The target was an acetyltransferase (ribosomal protein N-acetylase) from Pseudonocardiaceae.

Target sequence: MEPVEINAGEYYLRQLRADRLLDDRPALISAFADPLLRALGPDYAVDTLADADAYVRRRAEEWASDRRCSWAVAEPTTGELLGEVGLADLDLANGTADVTVWVAPARRRTGLASTVVDTAVRFGFGALDLREVACSHAADDAASRAVAQRCGFTPRDSDGNEVRWGRRPSGA

Starting nanobody, numbered sequentially along the chain: QLQLVESGGGLVQAGGSMRLSCAASGSIFPRRMGWHRQAPGKQRELVAAIARGNTYYDDSVKGRFTISRDNTKNTVYLQMNSLKVEDTAVYYCARYLIFMTDHTYWGQGTQVTVSS

The predicted pose of the binder on its target:
């Protein structure tokens, strides 16, 4: 599908960009230098401009192939990259996706995660006709649990190591 | 604790085939599962992934490798055909947690060696 931009009030959801007018690559490298983000897996091992360029290109290719809808979370006035939200593992045939979010270290403590998660999920229901959006987190991850609860997700299952949540469209 | 145990690695001639298995101690559906590999002196790279019936393949393995799963056995497979010397690596099974931050659970790995 073609990428869609969303005005989320205090935040603007756009494609990640790597061009002379707007270049997210330095901000991606800076964000993923944070030990908390870096400890999380190989998808966030962005050390060089080449790694950041590959990250931006992968996000665009994922949009084009209907595998993932990803948005840079931008400050509306300055264009500053504040984080990223996505509908990952997108399955349009079955109407499902997983929501993901990360926040730049300097922008934590603002309710950003809850706002943009809710926005991405509403896009999934309204624009993509998804039947359910899920998220999963480690059982001891209190921050993820709080965001899932605030965004109206309900528990689906647990295996002692992780908790899985789901959210369906209102009036379903 | 989640445990991922890879098997099926070994020595194979170039052009040959091999099937890797990853047995999980917990449910694998609808979770994102994957295979990564690490060649000597290289970074670990994503080879293939599967989630809810969608699949991803690295360009270097497209058309040669197939990821699949048996949800009743909690097992993920990697069928590797037309193997090349460049496919020589330690292959790792992965399970991803995907929400506010990605987290990856890794198996211990299985060695695949492709001889010319």
């Amino acid at each position: 599908m073609e990428p869609v931009e969303i005005n989320a009030g205090e935040y603007y959801l756009r494609q990640l960009r790597a061009d002379r007018l707007l270049d997210d690559r330095p901000a991606l490298i800076s964000a993923f230098a944070d030990p908390l983000l870096r400890a999380l897996g190989p998808d966030y091992a962005v050390d060089t401009l080449a790694d950041a360029d590959a990250y931006v290109r992968r996000r665009a290719e994922e949009w084009a192939s209907d595998r993932r809808c990803s948005w840079a979370v931008a400050e509306p006035t300055t264009g500053e990259l504040l984080g990223e939200v996505g509908l990952a593992d997108l399955d349009l045939a079955n109407g499902t996706a997983d929501v993901t979010v990360w926040v730049a270290p300097a922008r934590r403590r603002t309710g950003l995660a809850s706002t943009v998660v809710d926005t991405a999920v509403r896009f999934g229901f309204g624009a993509l006709d998804l039947r359910e959006v899920a998220c999963s987190h480690a059982a001891d991850d209190a921050a993820s649990r709080a965001v899932a609860q605030r965004c109206g997700f309900t528990p689906r299952d647990s295996d002692g190591n992780e908790v899985r949540w789901g959210r369906r469209p209102s009036g379903a | 604790q989640l445990q991922l145990v890879e098997s099926g690695g070994g020595l194979v001639q170039a052009g040959g085939s091999m099937r890797l298995s990853c047995a999980a101690s917990g449910s694998i559906f609808p979770r994102r599962m994957g295979w990564h590999r690490q060649a000597p002196g290289k970074q670990r790279e994503l080879v293939a992934a599967i989630a809810r019936g969608n699949t991803y393949y690295d360009d270097s393995v497209k058309g040669r490798f197939t990821i699949s799963r048996d949800n009743t056995k909690n097992t993920v497979y990697l069928q590797m055909n037309s193997l090349k010397v460049e496919d020589t690596a330690v292959y790792y099974c992965a399970r991803y947690l995907i929400f506010m931050t990605d987290h990856t659970y890794w198996g211990q790995g299985t060695q695949v060696t492709v001889s010319s």

All structures and changes in binding were computed, not measured.

## Round 1: L97Q and M100Y

The CDR3 replacements L97Q and M100Y were predicted to impair binding. Leu97 had rested against the target's His137, Ala138 and Glu162, and Met100 against a largely nonpolar target patch including Val101, Ala113 and Val147. The variant could not be placed reliably, and either added polarity or added bulk may have been responsible.

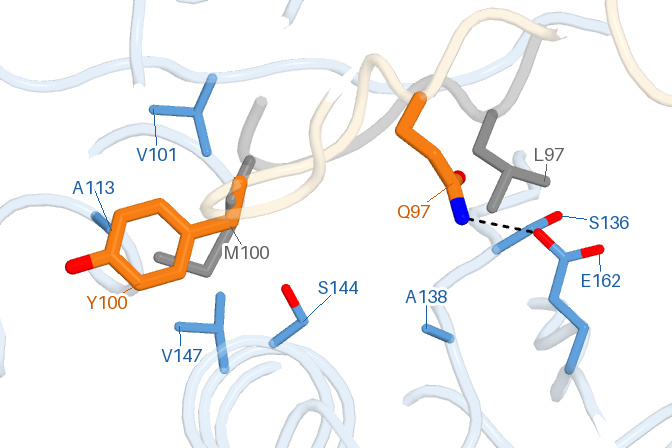
L97Q and M100Y (old side chains gray, new ones orange) near target residues Val101, Ala138, Val147 and Glu162 (blue). Only one of the repeated predictions is pictured each time, with dashes for its possible hydrogen bonds; the text follows the consensus of the predictions, so the two can differ.

## Round 2: F99I

With F99I in CDR3, predicted affinity decreased. Phe99 had lain among the target's Val99, Val117, Cys135, Ser144 and Val147, its backbone hydrogen-bonded to that of Val101. The new contacts were uncertain, but a smaller, branched side chain probably filled this pocket less well.

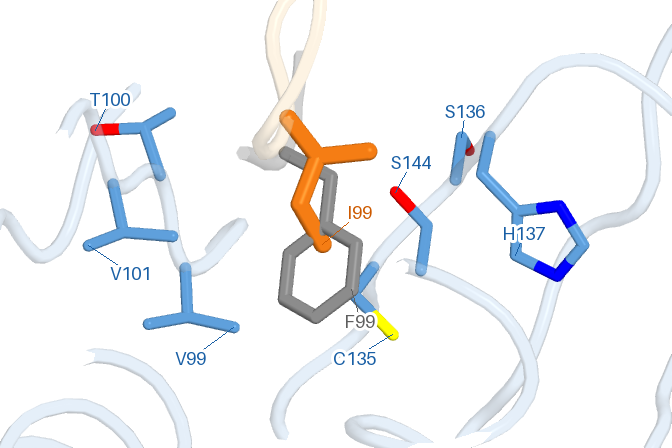
F99I among the target's Val99, Val101, Cys135 and Ser144.

## Round 3: L97A

The L97A variant was expected to be a weaker binder. No dependable model of the complex emerged, but a methyl group presumably could not cover the target's His137, Ala138 and Glu162 as leucine had.

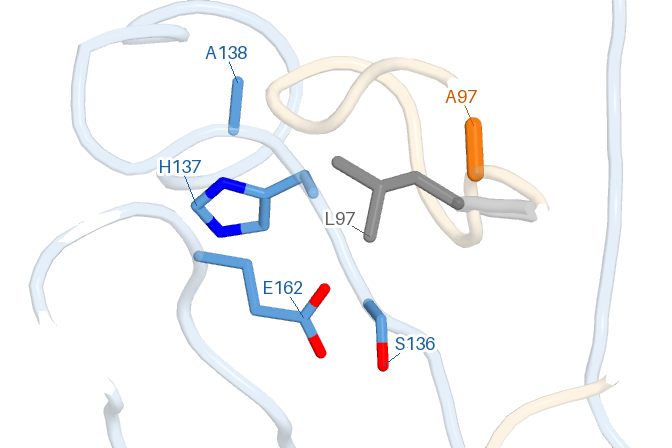
L97A, laid onto the earlier design's pose, beside target His137, Ala138 and Glu162.

## Round 4: T104E

Predicted binding was reduced by T104E in CDR3. Thr104 had only grazed the target's Leu40 and Gly41, and the glutamate variant's position was unresolved, so the contacts did not explain the loss.

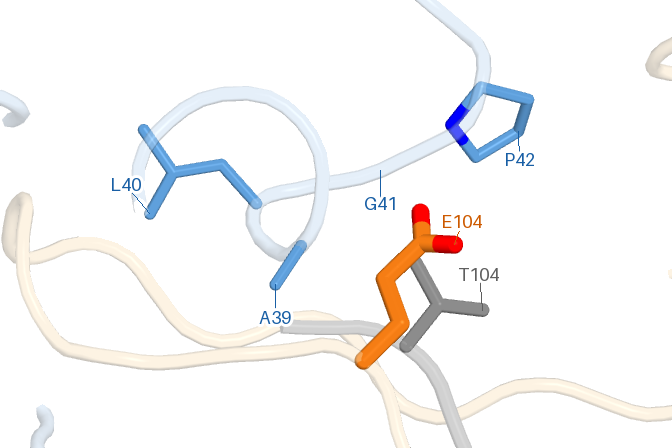
T104E near the target's Leu40 and Gly41.

## Round 5: N54I and F99P

Combining N54I in CDR2 with F99P gave lower predicted affinity. Asn54 had hydrogen-bonded to the backbone of target Leu90, which an isoleucine side chain cannot do. Proline lacks both the aromatic ring and the backbone NH of Phe99. Either change could have mattered, and the variant had no convincing placement.

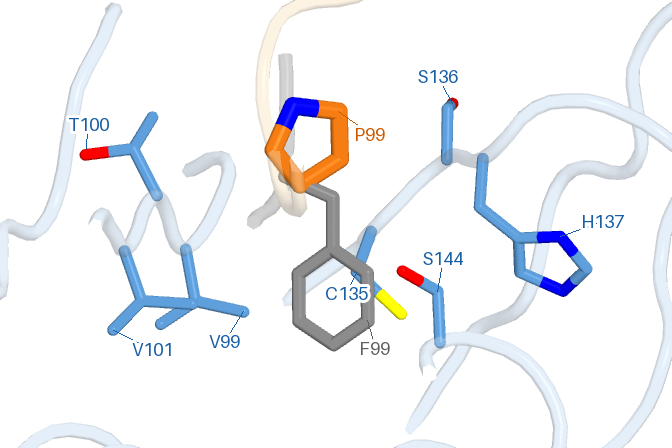
F99P among target residues Val99, Val101 and Cys135.

## Round 6: R31Y and R52S

Together, R31Y in CDR1 and R52S in CDR2 were predicted to impair binding. Arg31 had formed salt bridges with the target's Asp157 and Glu162, and Arg52 with its Asp98. The new arrangement was uncertain, but removing positive charge plausibly worsened the match to this acidic surface.

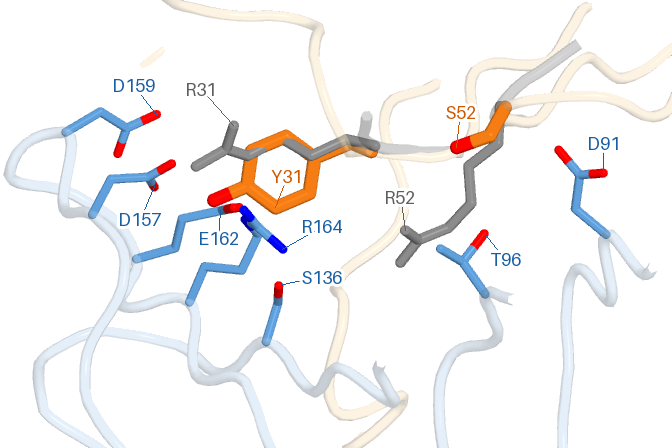
R31Y and R52S, laid onto the earlier design's pose, near target Thr96, Asp157, Glu162 and Arg164.

## Round 7: R31S and F99Y

Predicted affinity decreased with R31S and F99Y. Serine could not keep the salt bridges of Arg31, while tyrosine added a hydroxyl to a ring that had occupied a mostly nonpolar pocket. The effects were not separated, and the modelled complex was unreliable. The starting sequence remained the working design.

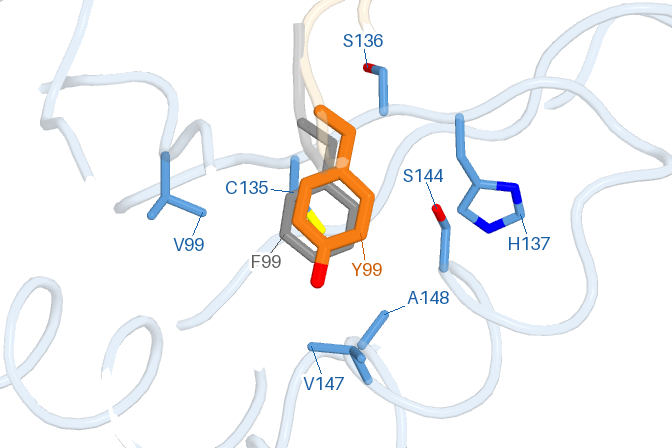
F99Y among the target's Val99, Cys135, Ser144 and Val147.

## Round 8: G53A

The CDR2 replacement G53A was predicted to improve binding. Gly53 had made no lasting contact, whereas Ala53 lay against target Asp91 and hydrogen-bonded through its backbone to target Asp89. The binder's Arg52 and Asn54 also gained backbone hydrogen bonds to Asp89, and Arg52 added a salt bridge there while losing a close approach to the target's positive Arg164. Alanine, being less flexible than glycine, may have steadied the loop in a complementary shape. G53A entered the working design.

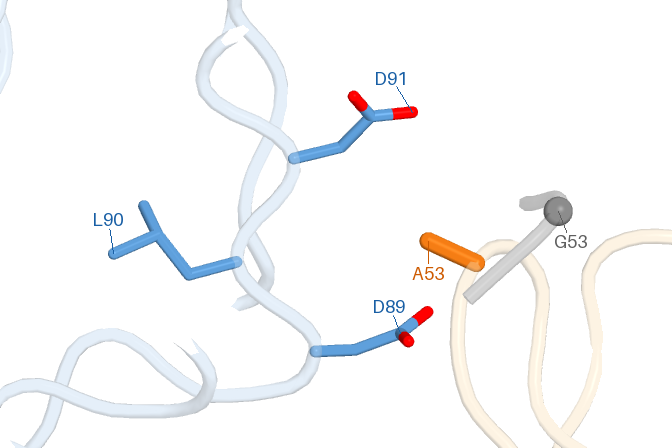
G53A beside target residues Asp89, Leu90 and Asp91.

## Round 9: F99M

The F99M variant was expected to be a much weaker binder than the working design. Methionine still touched the target's Cys135 and Val147 but lost Val99, Val117 and Ser144, and its backbone hydrogen bond moved from target Val101 to Ser136. A flexible chain apparently could not seat the loop as the broad, rigid ring had.

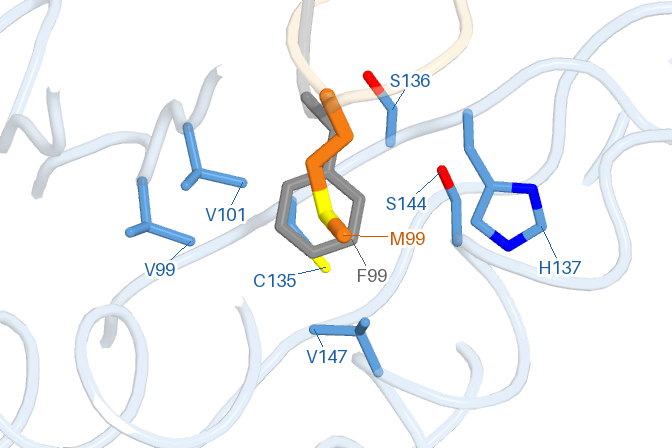
F99M among the target's Val101, Cys135, Ser136 and Val147.

## Round 10: P30D and D102Q

Predicted affinity increased with P30D in CDR1 and D102Q in CDR3. Pro30 had leaned on target Arg164, and Asp102 on target Ala39 and Leu40. Both new residues only brushed those partners, and the binder's Arg52 again approached the like charge of Arg164. The contacts therefore did not account for the gain, and neither replacement could be credited alone. Both were carried forward.

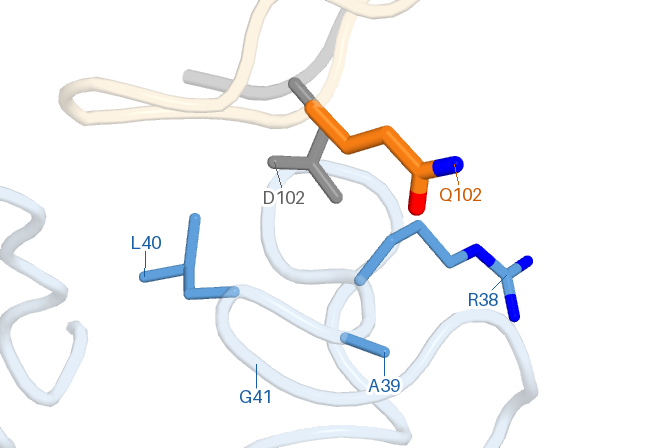
D102Q near target Ala39 and Leu40.

## Round 11: F99L

With F99L, predicted binding was reduced. Leucine kept the backbone hydrogen bond to target Val101 and added one to Ser136. It still met the target's Cys135, Ser144 and Val147 but no longer reached Val99, and the binder's Ile98 shifted from target Thr100 to Asp98. Extra backbone bonding seemingly did not make up for a less completely filled pocket.

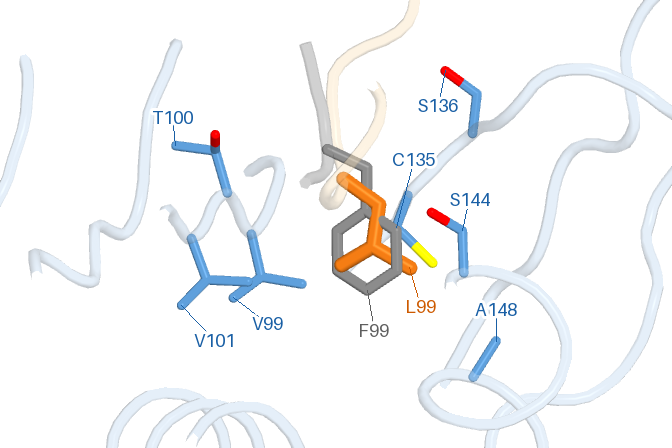
F99L among target residues Val99, Val101, Cys135 and Ser136.

## Round 12: R32N

Predicted binding was essentially unchanged by R32N in CDR1. Arg32 had formed a salt bridge with target Asp98, which asparagine scarcely reached, while the binder's Phe99 regained contact with target Val117. The bridge thus appeared dispensable, or its loss was offset. The working design kept Arg32.

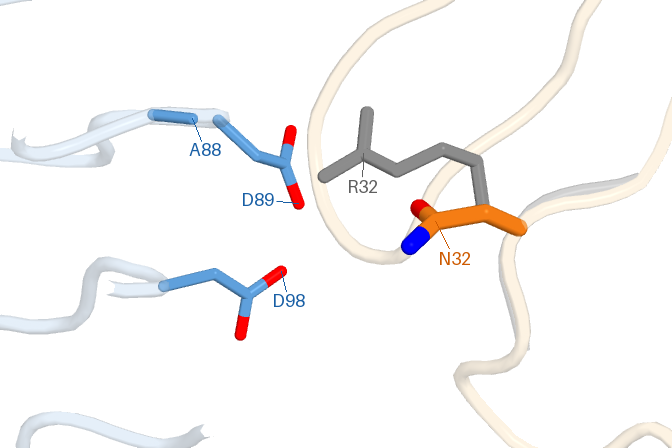
R32N near the target's Asp89 and Asp98.

## Round 13: D30N

D30N left predicted affinity about the same. Aspartate and asparagine both made only glancing contact with target Arg164, suggesting that a negative charge here mattered little. Asp30 was retained.

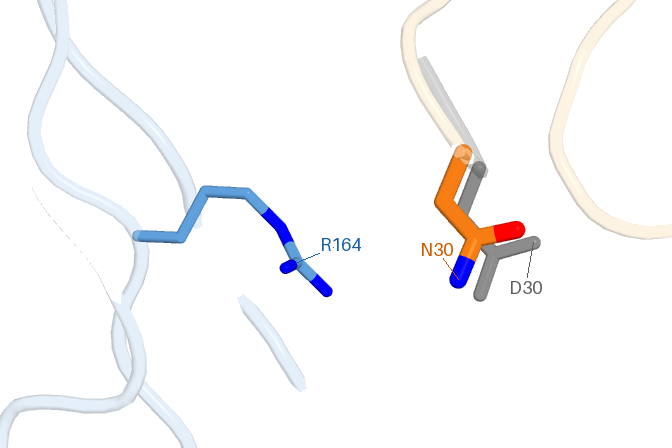
D30N beside target Arg164.

## Round 14: D30G and A53M

The pair D30G and A53M was predicted to impair binding severely. Gly30, like Asp30, hardly met target Arg164. Met53 still touched target Asp91, but binder residues 52 to 54 lost their backbone hydrogen bonds to target Asp89, and Arg52 lost its salt bridge there. The larger side chain may have displaced CDR2, although added flexibility from Gly30 could also have contributed.

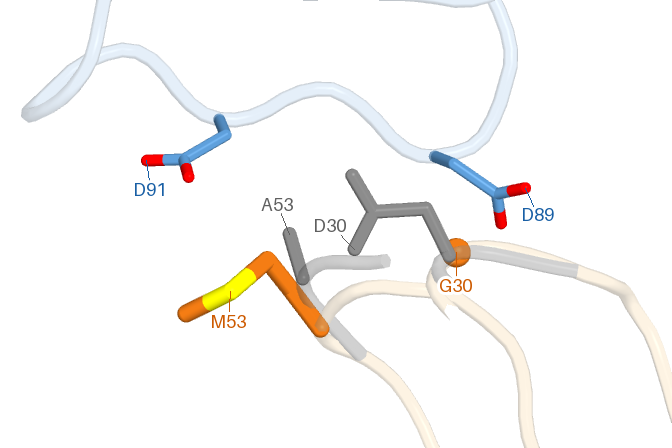
A53M and D30G, with target residues Asp89 and Asp91.

## Round 15: L97I

The L97I variant was expected to be a stronger binder. Isoleucine preserved contact with the target's His137, Ala138 and Glu162 and also reached Ser136. Elsewhere in the binder, Arg31 gained a salt bridge to target Asp159, and Phe99 touched target Val117 again. Branching nearer the backbone probably suited this stretch of target strand without sacrificing nonpolar bulk. L97I joined the working design.

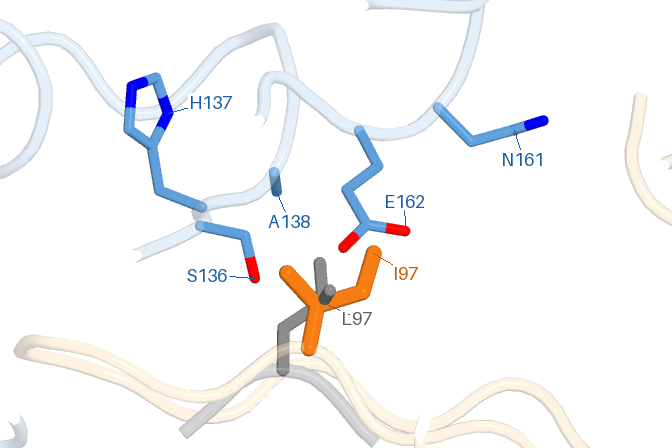
L97I against the target's Ser136, His137, Ala138 and Glu162.

## Round 16: R52S and R95T

Predicted affinity was far lower with R52S in CDR2 and R95T in CDR3. Arg52 had paired with target Asp89 and Asp98, and Arg95 with target Asp159 and Glu162. Ser52 offered only a hydrogen bond to target Asp91, and Thr95 found no consistent partner. The binder's Arg31 and Arg32 also lost bridges to target Asp157 and Asp98, respectively. This broad loss of charge pairing likely explained the result, though neither replacement was tested alone.

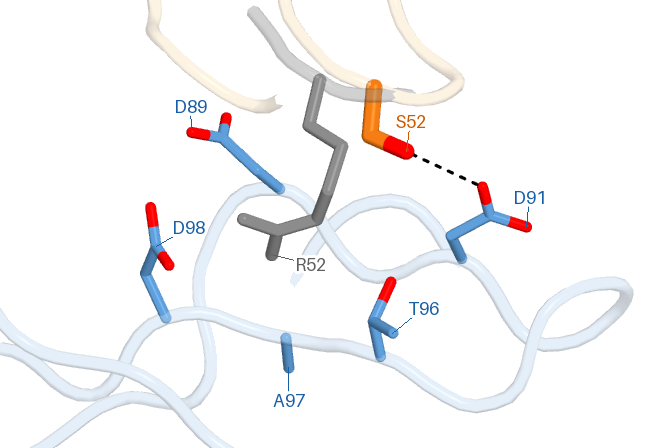
R52S near target Asp89, Asp91 and Asp98.

## The resulting design

The best design carried P30D, G53A, L97I and D102Q, and was expected to be a much stronger binder than the starting nanobody.

Final sequence: QLQLVESGGGLVQAGGSMRLSCAASGSIFDRRMGWHRQAPGKQRELVAAIARANTYYDDSVKGRFTISRDNTKNTVYLQMNSLKVEDTAVYYCARYIIFMTQHTYWGQGTQVTVSS

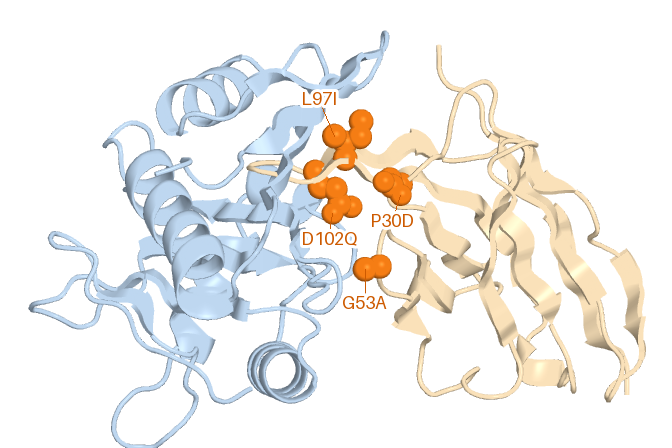
The final complex, with the target pale blue, the binder pale orange and side chains differing from the start as orange spheres.

## What the target favored

The predictions favored a closely fitted, nonpolar CDR3. Phenylalanine at position 99 suited the pocket around target Val99, Cys135 and Val147 better than isoleucine, leucine or methionine did. At position 97, isoleucine surpassed leucine, while alanine fell short. Met100 covered an adjoining patch, though it was never varied alone.

Around this core, the models favored arginines at binder positions 31, 52 and 95 facing the target's carboxylates, on evidence from paired replacements. Alanine was preferred at 53, with Asn54 beside it and the CDR2 backbone bonded to target Asp89. Asp30 and Gln102 were favored as a pair, although positions 30 and 32 each tolerated asparagine.

The predictions argued against glutamate at 104 and against replacing the ring at 99. Less directly, they also disfavored crowding position 53 or removing the arginines at 31, 52 and 95.